The binder, a nanobody, covers a surface made mostly of loops on a phospholipase/carboxylesterase/thioesterase domain-containing protein from Sphaerotilaceae. The patch mixes acidic side chains, hydrophobic ones and exposed backbone. All structures and outcomes here come from computed predictions, and no affinity has been measured.

Target sequence, possibly one domain of the protein: MSIDPPANATPTPPAIVHLPASGAVDLCFVLLHGVGGDAASMAPLREALREQYPQAALVSLNGPEALADGGQAWFDVQGLDADTLLQRLDAALPALVQRIQAWGQHFELSWERVALAGFSQGATMALEAVQAQDQLAGRVLAFSGGHARAPQHAPQEVSLHLLHGLADELVPYQPVVAMARSLVALGADVTADVLPEVGHALHPKLVERGMEQLRTFVPARVWRSAMEAAQAQKDQEEEQAQADGAKPQA

Starting nanobody: DVQLVESGGGLVNPGGSLRLSCAASGRTSGILAMGWFRQAPGKEREFVVAITLYGFPHDAVSLEGRFTISRDNAKNTVYLQINSLRPEDTAVYYCASAPRFGGGSLRSPESYDYWGQGTLVTVSS

Predicted starting complex, target first:
């Protein structure tokens, strides 16, 4: 499978893949590290997901940009400003979308069974990816990161879980809260948690809260499907009553 | 691997303004934050301001907003604008960079891996 970027002087390190013990894959989590991290740096989240979702494949990707001092990034961060941030992010998104889709296809999963989980720059990439591509993933966990620009629409049928530290000095929580309000106003399916005494890290409290959100939050698409099924059953019962010549509804 | 060069220090009258600059060179890819610290004679190094890769500034509350950080990413340079200068602002001002961030505080010198030589700001009495 050709999921890696085109051959050049510095190939992207391979993903870290964890498979269910049974071999049957019902869900796929695609994990995206922050600037200066790599696939291995996502281990705390990967371990929590393995425990909670033993039937999930866990795919930790490496960003294509190698940093001079070690680690990876999703796009070149040298000389970054507001305009170049959006430009480089937008240029990097199509390849990331393709990699996510390829992993979902590899496991023969519909997009609803794919989830993204990103930390810092990786959180931004995950949020921007589902903003740019419909039917990419059914869930996003965004740890310690937010959108790079104001969201333009509610991503279709995606549940977004924003998990942030109150003490995060690298990526302050206030713009992330403002972004969550914007997403709610657009009709998005969003939760946002800001935890006290947590800085810029894949902190155990953030990971635990993310696991809780995955267990307890019912996505809007699941509620919609249940309500549609209930209405269809009601319509069929009324149709049968009329065909049977039963007394007209009062 | 990262070299930081401060400039713009000098003698200034009370109430005046000064702009310091810090140019970063070398292996600057992946710098997550840059900051300014100062050290007056006989005192500990004190946090002044910092700015993250994403442009979020942080300042010391005790300095009452008189110190503003900005950056020119095309030049890999950060600036410290100092307004309403007071004699107690006399210090050597140091630029610092953090290419990695281990979850510590940007206000702590231990979070920064590379330091400049410093530039002296003297406010006359």
């Amino acid at each position: 499978m050709s999921i890696d970027p085109p051959a050049n002087a510095t190939p992207t390190p391979p993903a870290i893949v964890h498979l269910p013990a049974s071999g049957a894959v019902d869900l796929c989590f695609v994990l995206l590290h922050g600037v200066g991290g790599d696939a291995a740096s996502m281990a705390p989240l990967r371990e929590a997901l393995r425990e909670q979702y033993p039937q999930a494949a866990l795919v930790s990707l490496n960003g294509p940009e190698a940093l001079a001092d070690g680690g990876q990034a999703w796009f070149d961060v040298q000389g970054l400003d507001a305009d170049t941030l959006l430009q480089r992010l937008d240029a990097a998104l199509p390849a990331l979308v393709q990699r996510i889709q390829a992993w979902g296809q590899h496991f023969e999963l519909s997009w609803e069974r794919v989830a993204l989980a990103g930390f810092s720059q990786g959180a931004t990439m995950a949020l921007e990816a589902v903003q740019a591509q419909d039917q990419l993933a059914g869930r996003v966990l965004a740890f310690s990161g937010g959108h790079a620009r104001a969201p333009q629409h509610a991503p279709q049928e995606v549940s977004l879980h924003l998990l942030h530290g109150l003490a995060d000095e690298l990526v302050p929580y206030q713009p992330v809260v403002a972004m969550a309000r914007s997403l709610v106003a657009l009709g998005a399916d969003v939760t946002a948690d800001v935890l006290p005494e947590v800085g810029h890290a894949l902190h155990p409290k953030l990971v635990e809260r993310g696991m809780e959100q995955l267990r307890t939050f019912v996505p809007a698409r699941v509620w919609r499907s249940a309500m549609e099924a209930a209405q269809a059953q009601k319509d069929q019962e009324e149709e049968q009553a009329q065909a049977d010549g039963a007394k007209p509804q009062a | 691997d990262v070299q930081l060069v401060e400039s713009g220090g000098g003698l200034v009258n009370p109430g005046g303004s000064l702009r310091l600059s810090c140019a970063a060179s070398g292996r600057t890819s992946g710098i997550l934050a840059m900051g300014w610290f100062r050290q007056a004679p006989g005192k500990e190094r004190e946090f002044v301001v910092a700015i993250t890769l994403y442009g979020f500034p942080h300042d010391a509350v005790s300095l009452e907003g008189r110190f503003t950080i900005s950056r020119d990413n095309a030049k890999n340079t950060v600036y410290l604008q100092i307004n309403s200068l007071r004699p107690e602002d006399t210090a050597v001002y140091y630029c610092a960079s953090a290419p990695r961030f281990g979850g510590g505080s940007l206000r702590s010198p231990e979070s920064y891996d590379y330091w400049g030589q410093g530039t002296l700001v003297t406010v006359s009495s």

Numbering is sequential along each chain and follows no antibody scheme. At the start, the nanobody's CDR1 lies against target Val35, Ala68 and Leu170. CDR2 spans target Val77, Leu80 and Glu169 to Pro172, while CDR3 reaches target Asp69, Glu169, Leu170 and His200. Every edit is to the binder.

## Candidate 1: positions 58, 103 and 107

His58Ile + Gly103Ser + Arg107Phe is expected to reduce affinity. In CDR2, His58 packs against target Glu169 and hydrogen-bonds to its backbone. In CDR3, Arg107 forms a salt bridge with that glutamate, and Gly103 grazes target His200. The variant has no reliable pose. Putting two nonpolar side chains beside a carboxylate may be the cause, but the edits cannot be separated, and none is kept.

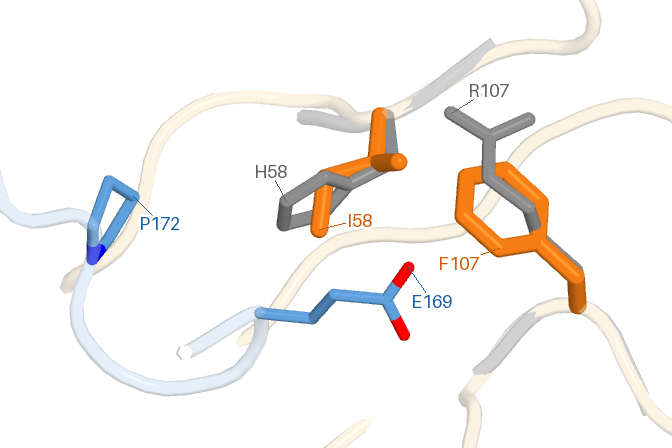
His58Ile and Arg107Phe near target Glu169 and Pro172, overlaid on the earlier pose, with old side chains gray, new ones orange and target residues blue. Dashes in these pictures mark polar contacts in a single prediction; the description keeps to bonds found in a majority of the models.

## Candidate 2: position 56

Phe56Tyr, in CDR2, is predicted to stabilize the complex and is carried forward. Both rings rest on target Pro172, a typical pairing of an aromatic face with proline. The added hydroxyl has no evident partner, so the contacts leave the gain unexplained.

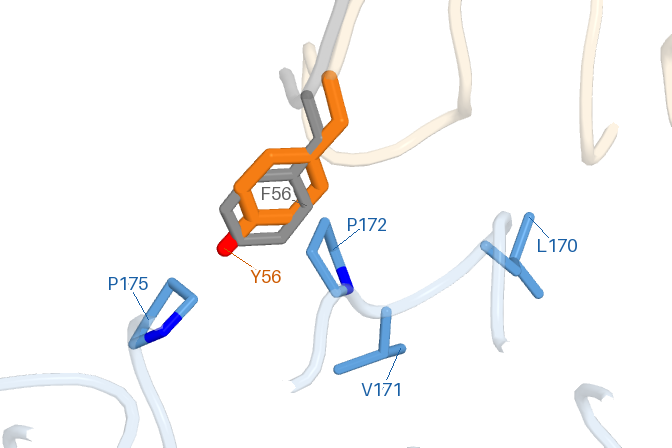
Phe56Tyr with target Leu170, Val171, Pro172 and Pro175.

## Candidate 3: position 99

With Pro99Arg in CDR3, predicted binding is improved. The proline has no lasting contact, whereas the arginine lies against target Asp69 and forms a salt bridge with it. This charge pairing is the likely benefit, though binder Leu53 also settles against target Val77. The edit is kept.

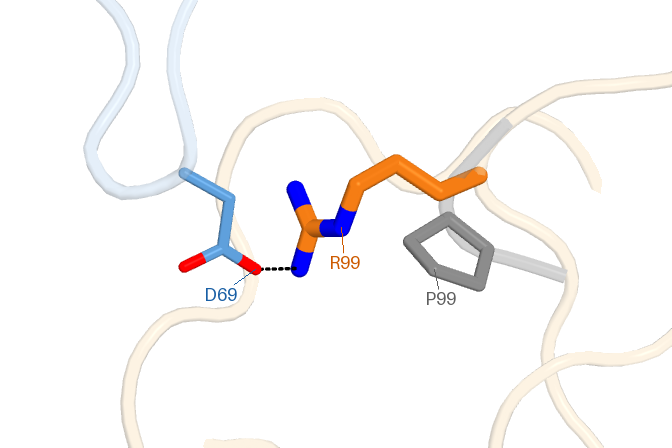
Pro99Arg with target Asp69.

## Candidate 4: position 102

Gly102Asp is expected to enhance affinity and joins the best design so far. This CDR3 glycine only brushes target Ala201, and the aspartate brushes both His200 and Ala201. Such light contact hardly accounts for the result; a less flexible loop is one possibility.

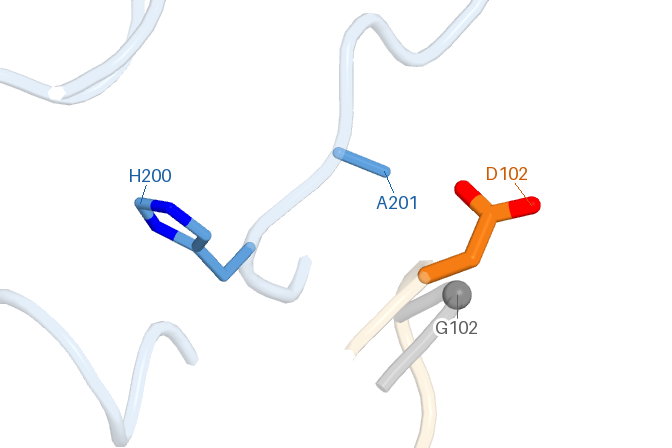
Gly102Asp with target His200 and Ala201.

## Candidate 5: positions 54, 102 and 114

Tyr54Ile + Asp102Ser + Tyr114Arg is predicted to destabilize the complex severely, and is dropped. In CDR2, Tyr54 packs against target Val171, but isoleucine only skims Leu170 and Pro172. In CDR3, Ser102 stays marginally in touch with target His200, and Arg114 loses the tyrosine's faint contact with target Asp69. Binder Leu53 also leaves Val77, while Leu106 gains Leu170. Weaker CDR2 packing is a plausible cause, although no edit is isolated.

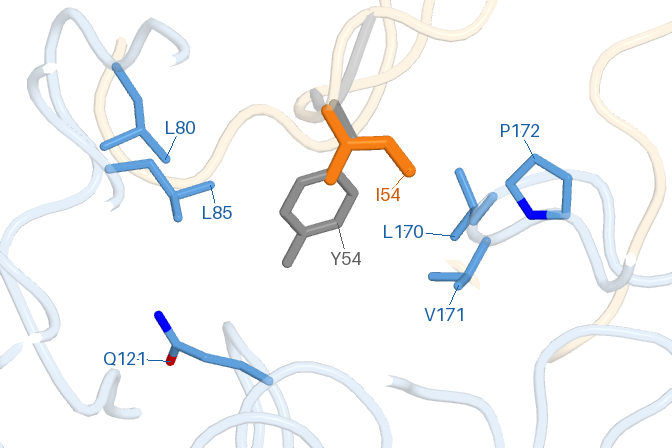
Tyr54Ile with target Leu80, Leu85, Gln121, Leu170, Val171 and Pro172.

## Candidate 6: position 106

Leu106Val leaves predicted binding essentially unchanged and is not adopted here. Either CDR3 residue packs on target Glu169 and hydrogen-bonds to it through the binder's backbone, which probably explains why a shorter side chain suffices. Elsewhere, framework Arg71 gains a hydrogen bond to the backbone of target Leu80, while binder Asn73 loses its packing on Leu80 and Phe101 its packing on target His200.

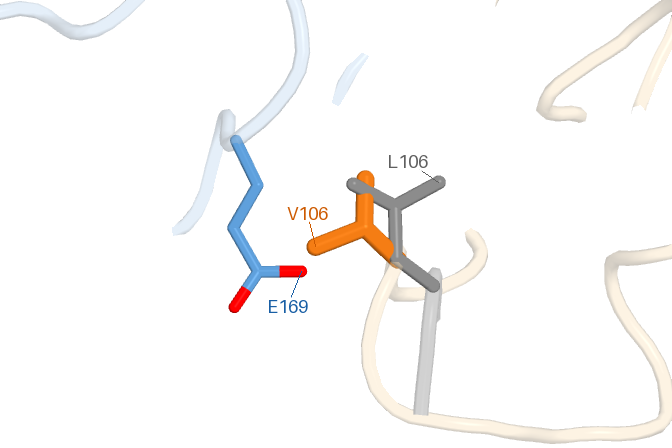
Leu106Val with target Glu169.

## Candidate 7: positions 27, 101 and 107

Arg27Tyr + Phe101Asn + Arg107Gly is expected to reduce affinity sharply. In the best design so far, Arg27 of CDR1 lies against target Ala68 and Asp69, forming a salt bridge with the latter. Phe101 of CDR3 covers target Leu170 and His200, and Arg107 pairs with Glu169. The variant cannot be placed with confidence and is discarded. Removing positive charge at both acidic sites along with a ring may be too much, but the share of each edit is unknown.

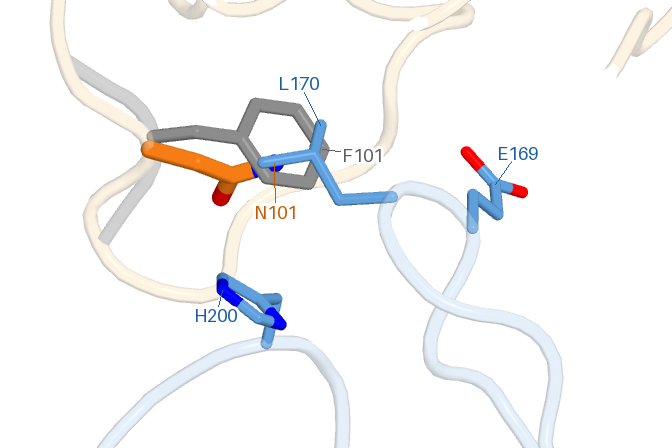
Phe101Asn with target Glu169, Leu170 and His200.

## Candidate 8: position 29

Predicted binding is reduced by Ser29Phe, so CDR1 keeps its serine. Ser29 hydrogen-bonds to the backbone of target Ala68. Phenylalanine has no hydroxyl to do so, and makes only glancing contact with target Val77 and Gln78, apparently a poor exchange.

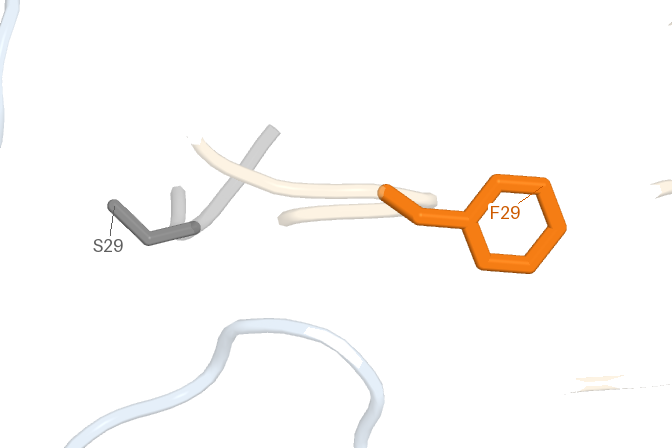
Ser29Phe, with the old binder overlaid on the new pose and no target residue close enough to draw.

## Candidate 9: position 58

His58Tyr is expected to leave affinity about the same, and the histidine stays for now. Tyrosine reproduces both the packing on target Glu169 and the hydrogen bond to its backbone, suggesting that either polar ring serves. Binder Arg71 again bonds to the backbone of target Leu80, without a net predicted gain.

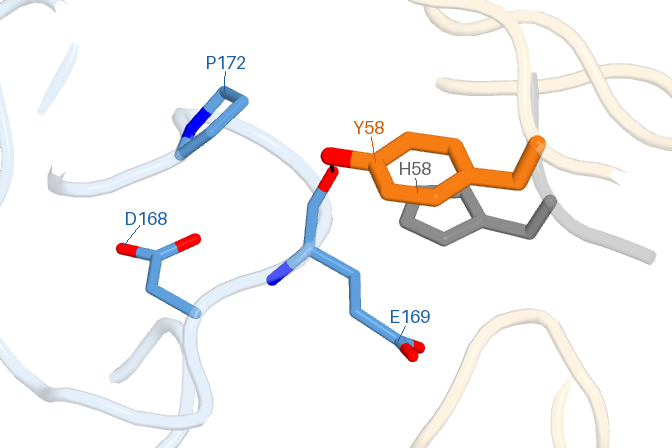
His58Tyr with target Asp168, Glu169 and Pro172.

## Candidate 10: position 56

Tyr56Ala is predicted to destabilize the complex greatly and is rejected. A methyl group replaces the ring that covers target Pro172, and no dependable pose remains. Since phenylalanine and tyrosine both hold this contact, the ring appears to be an anchor for CDR2.

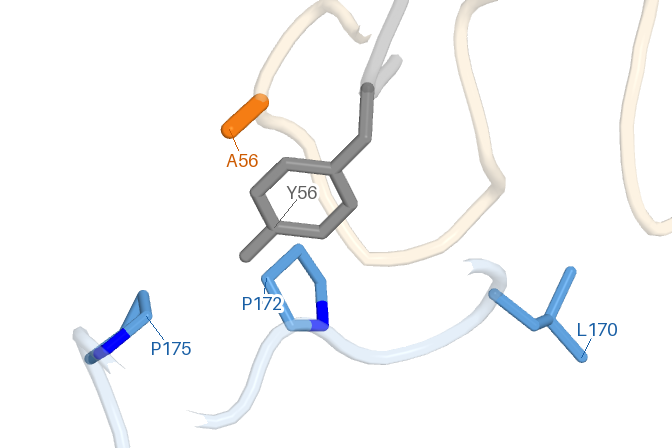
Tyr56Ala with target Leu170, Pro172 and Pro175.

## Candidate 11: position 101

After Phe101Ser, predicted binding is about unchanged, and phenylalanine is retained. Serine gives up the ring's contact with target Leu170 but still packs on His200 and adds a hydrogen bond to its backbone. Binder Leu106 now packs on Leu170. These gains may offset the missing ring.

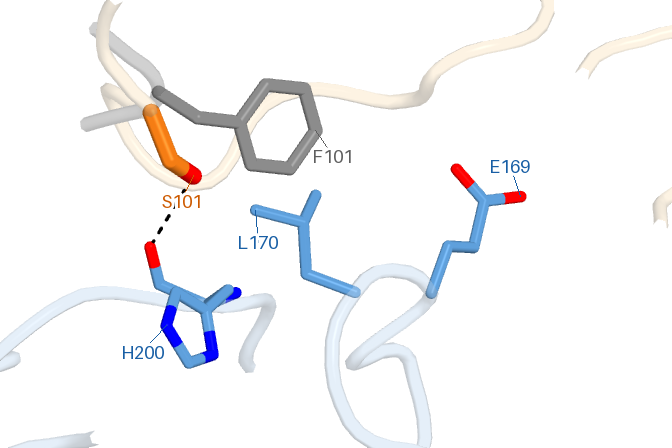
Phe101Ser with target Glu169, Leu170 and His200.

## Candidate 12: positions 53, 58 and 106

Leu53Ile + His58Tyr + Leu106Val is expected to enhance affinity, and all three edits are carried forward. In CDR2, Ile53 keeps the leucine's contact with target Val77 but releases Leu80, while neighbouring Tyr54 gains packing on target Leu80 and Leu170. Tyr58 and Val106 preserve the contacts with target Glu169. Binder Arg71 bonds to the Leu80 backbone, as Asn73 loses Leu80 and Phe101 loses target His200.

His58Tyr and Leu106Val are each neutral alone, which points toward Leu53Ile and the repacking of Tyr54. However, Leu53Ile is not tested singly, so the gain may need the combination.

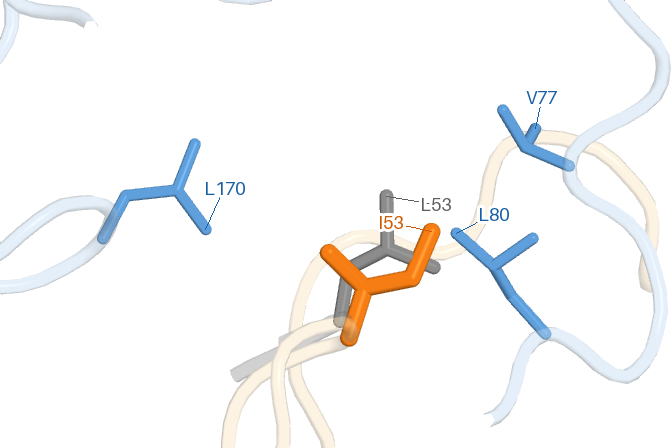
Leu53Ile with target Val77, Leu80 and Leu170.

## Candidate 13: position 98

Ala98Ile, at the base of CDR3, is predicted to stabilize the complex and is kept. Neither residue makes sustained contact with the target. Binder Arg27 gains a hydrogen bond to the backbone of target Ala68, and Phe101 returns to target His200. The larger side chain may act indirectly, by bracing the loops.

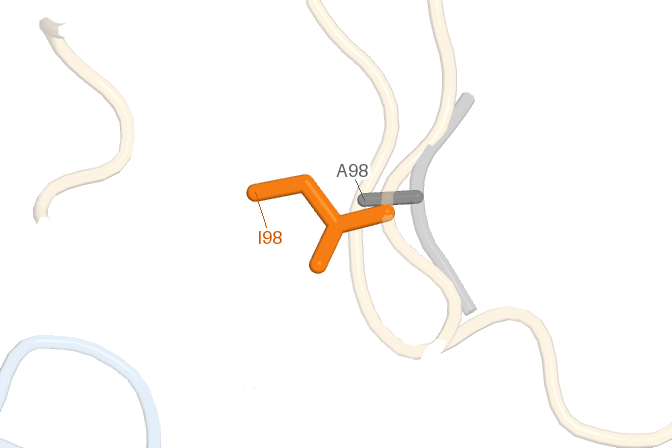
Ala98Ile, with no target residue close enough to draw.

## Candidate 14: position 107

With Arg107His, predicted binding is effectively unchanged, and the arginine stays. The salt bridge to target Glu169 gives way to a faint contact from the shorter, mostly neutral histidine. The bridge thus seems dispensable here, perhaps because binder Tyr58, Ser105 and Val106 also engage that glutamate.

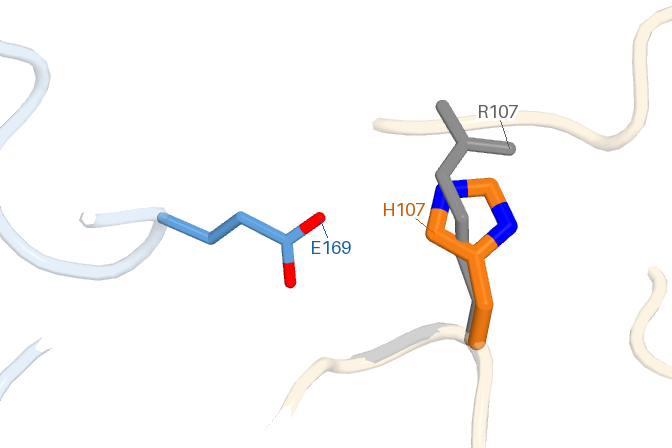
Arg107His with target Glu169.

## What the predictions favor

Candidate 13 is the best design overall, with a confidently modelled interface and predicted binding much improved over the start. It carries Leu53Ile + Phe56Tyr + His58Tyr + Ala98Ile + Pro99Arg + Gly102Asp + Leu106Val.

Final nanobody: DVQLVESGGGLVNPGGSLRLSCAASGRTSGILAMGWFRQAPGKEREFVVAITIYGYPYDAVSLEGRFTISRDNAKNTVYLQINSLRPEDTAVYYCASIRRFDGGSVRSPESYDYWGQGTLVTVSS

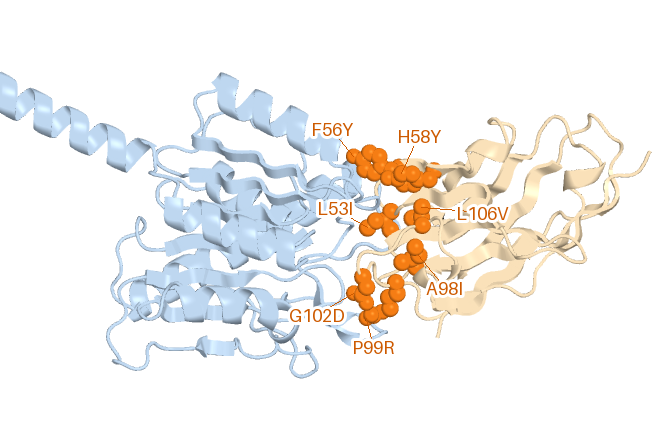
The whole final complex, with the target pale blue, the binder pale orange and side chains that differ from the start as orange spheres.

The predictions favor nonpolar cover for the target's hydrophobic loops. Target Pro172 calls for an aromatic ring at binder position 56, preferably tyrosine. In the final model, binder Tyr54 spans target Leu80, Leu170 and Val171, Ile53 meets Val77, and Leu32 covers Val35 and Leu170.

The acidic sites suit polar partners. Target Asp69 favors arginine at binder position 99, and target Ala68 a small hydrogen-bonding side chain such as serine at 29. Target Glu169 is served by histidine or tyrosine at binder position 58, serine at 105 and the backbone of 106. Positions 101 and 107 each tolerate the single substitution tried, while isoleucine at 98 and aspartate at 102 are favored despite little or no direct contact.

The predictions argue against removing the ring at 56 or placing a bulky nonpolar residue at 29. On the weaker evidence of combined edits, they also discourage replacing Tyr54 with a smaller side chain, or stripping several polar partners from target Asp69 and Glu169 at once.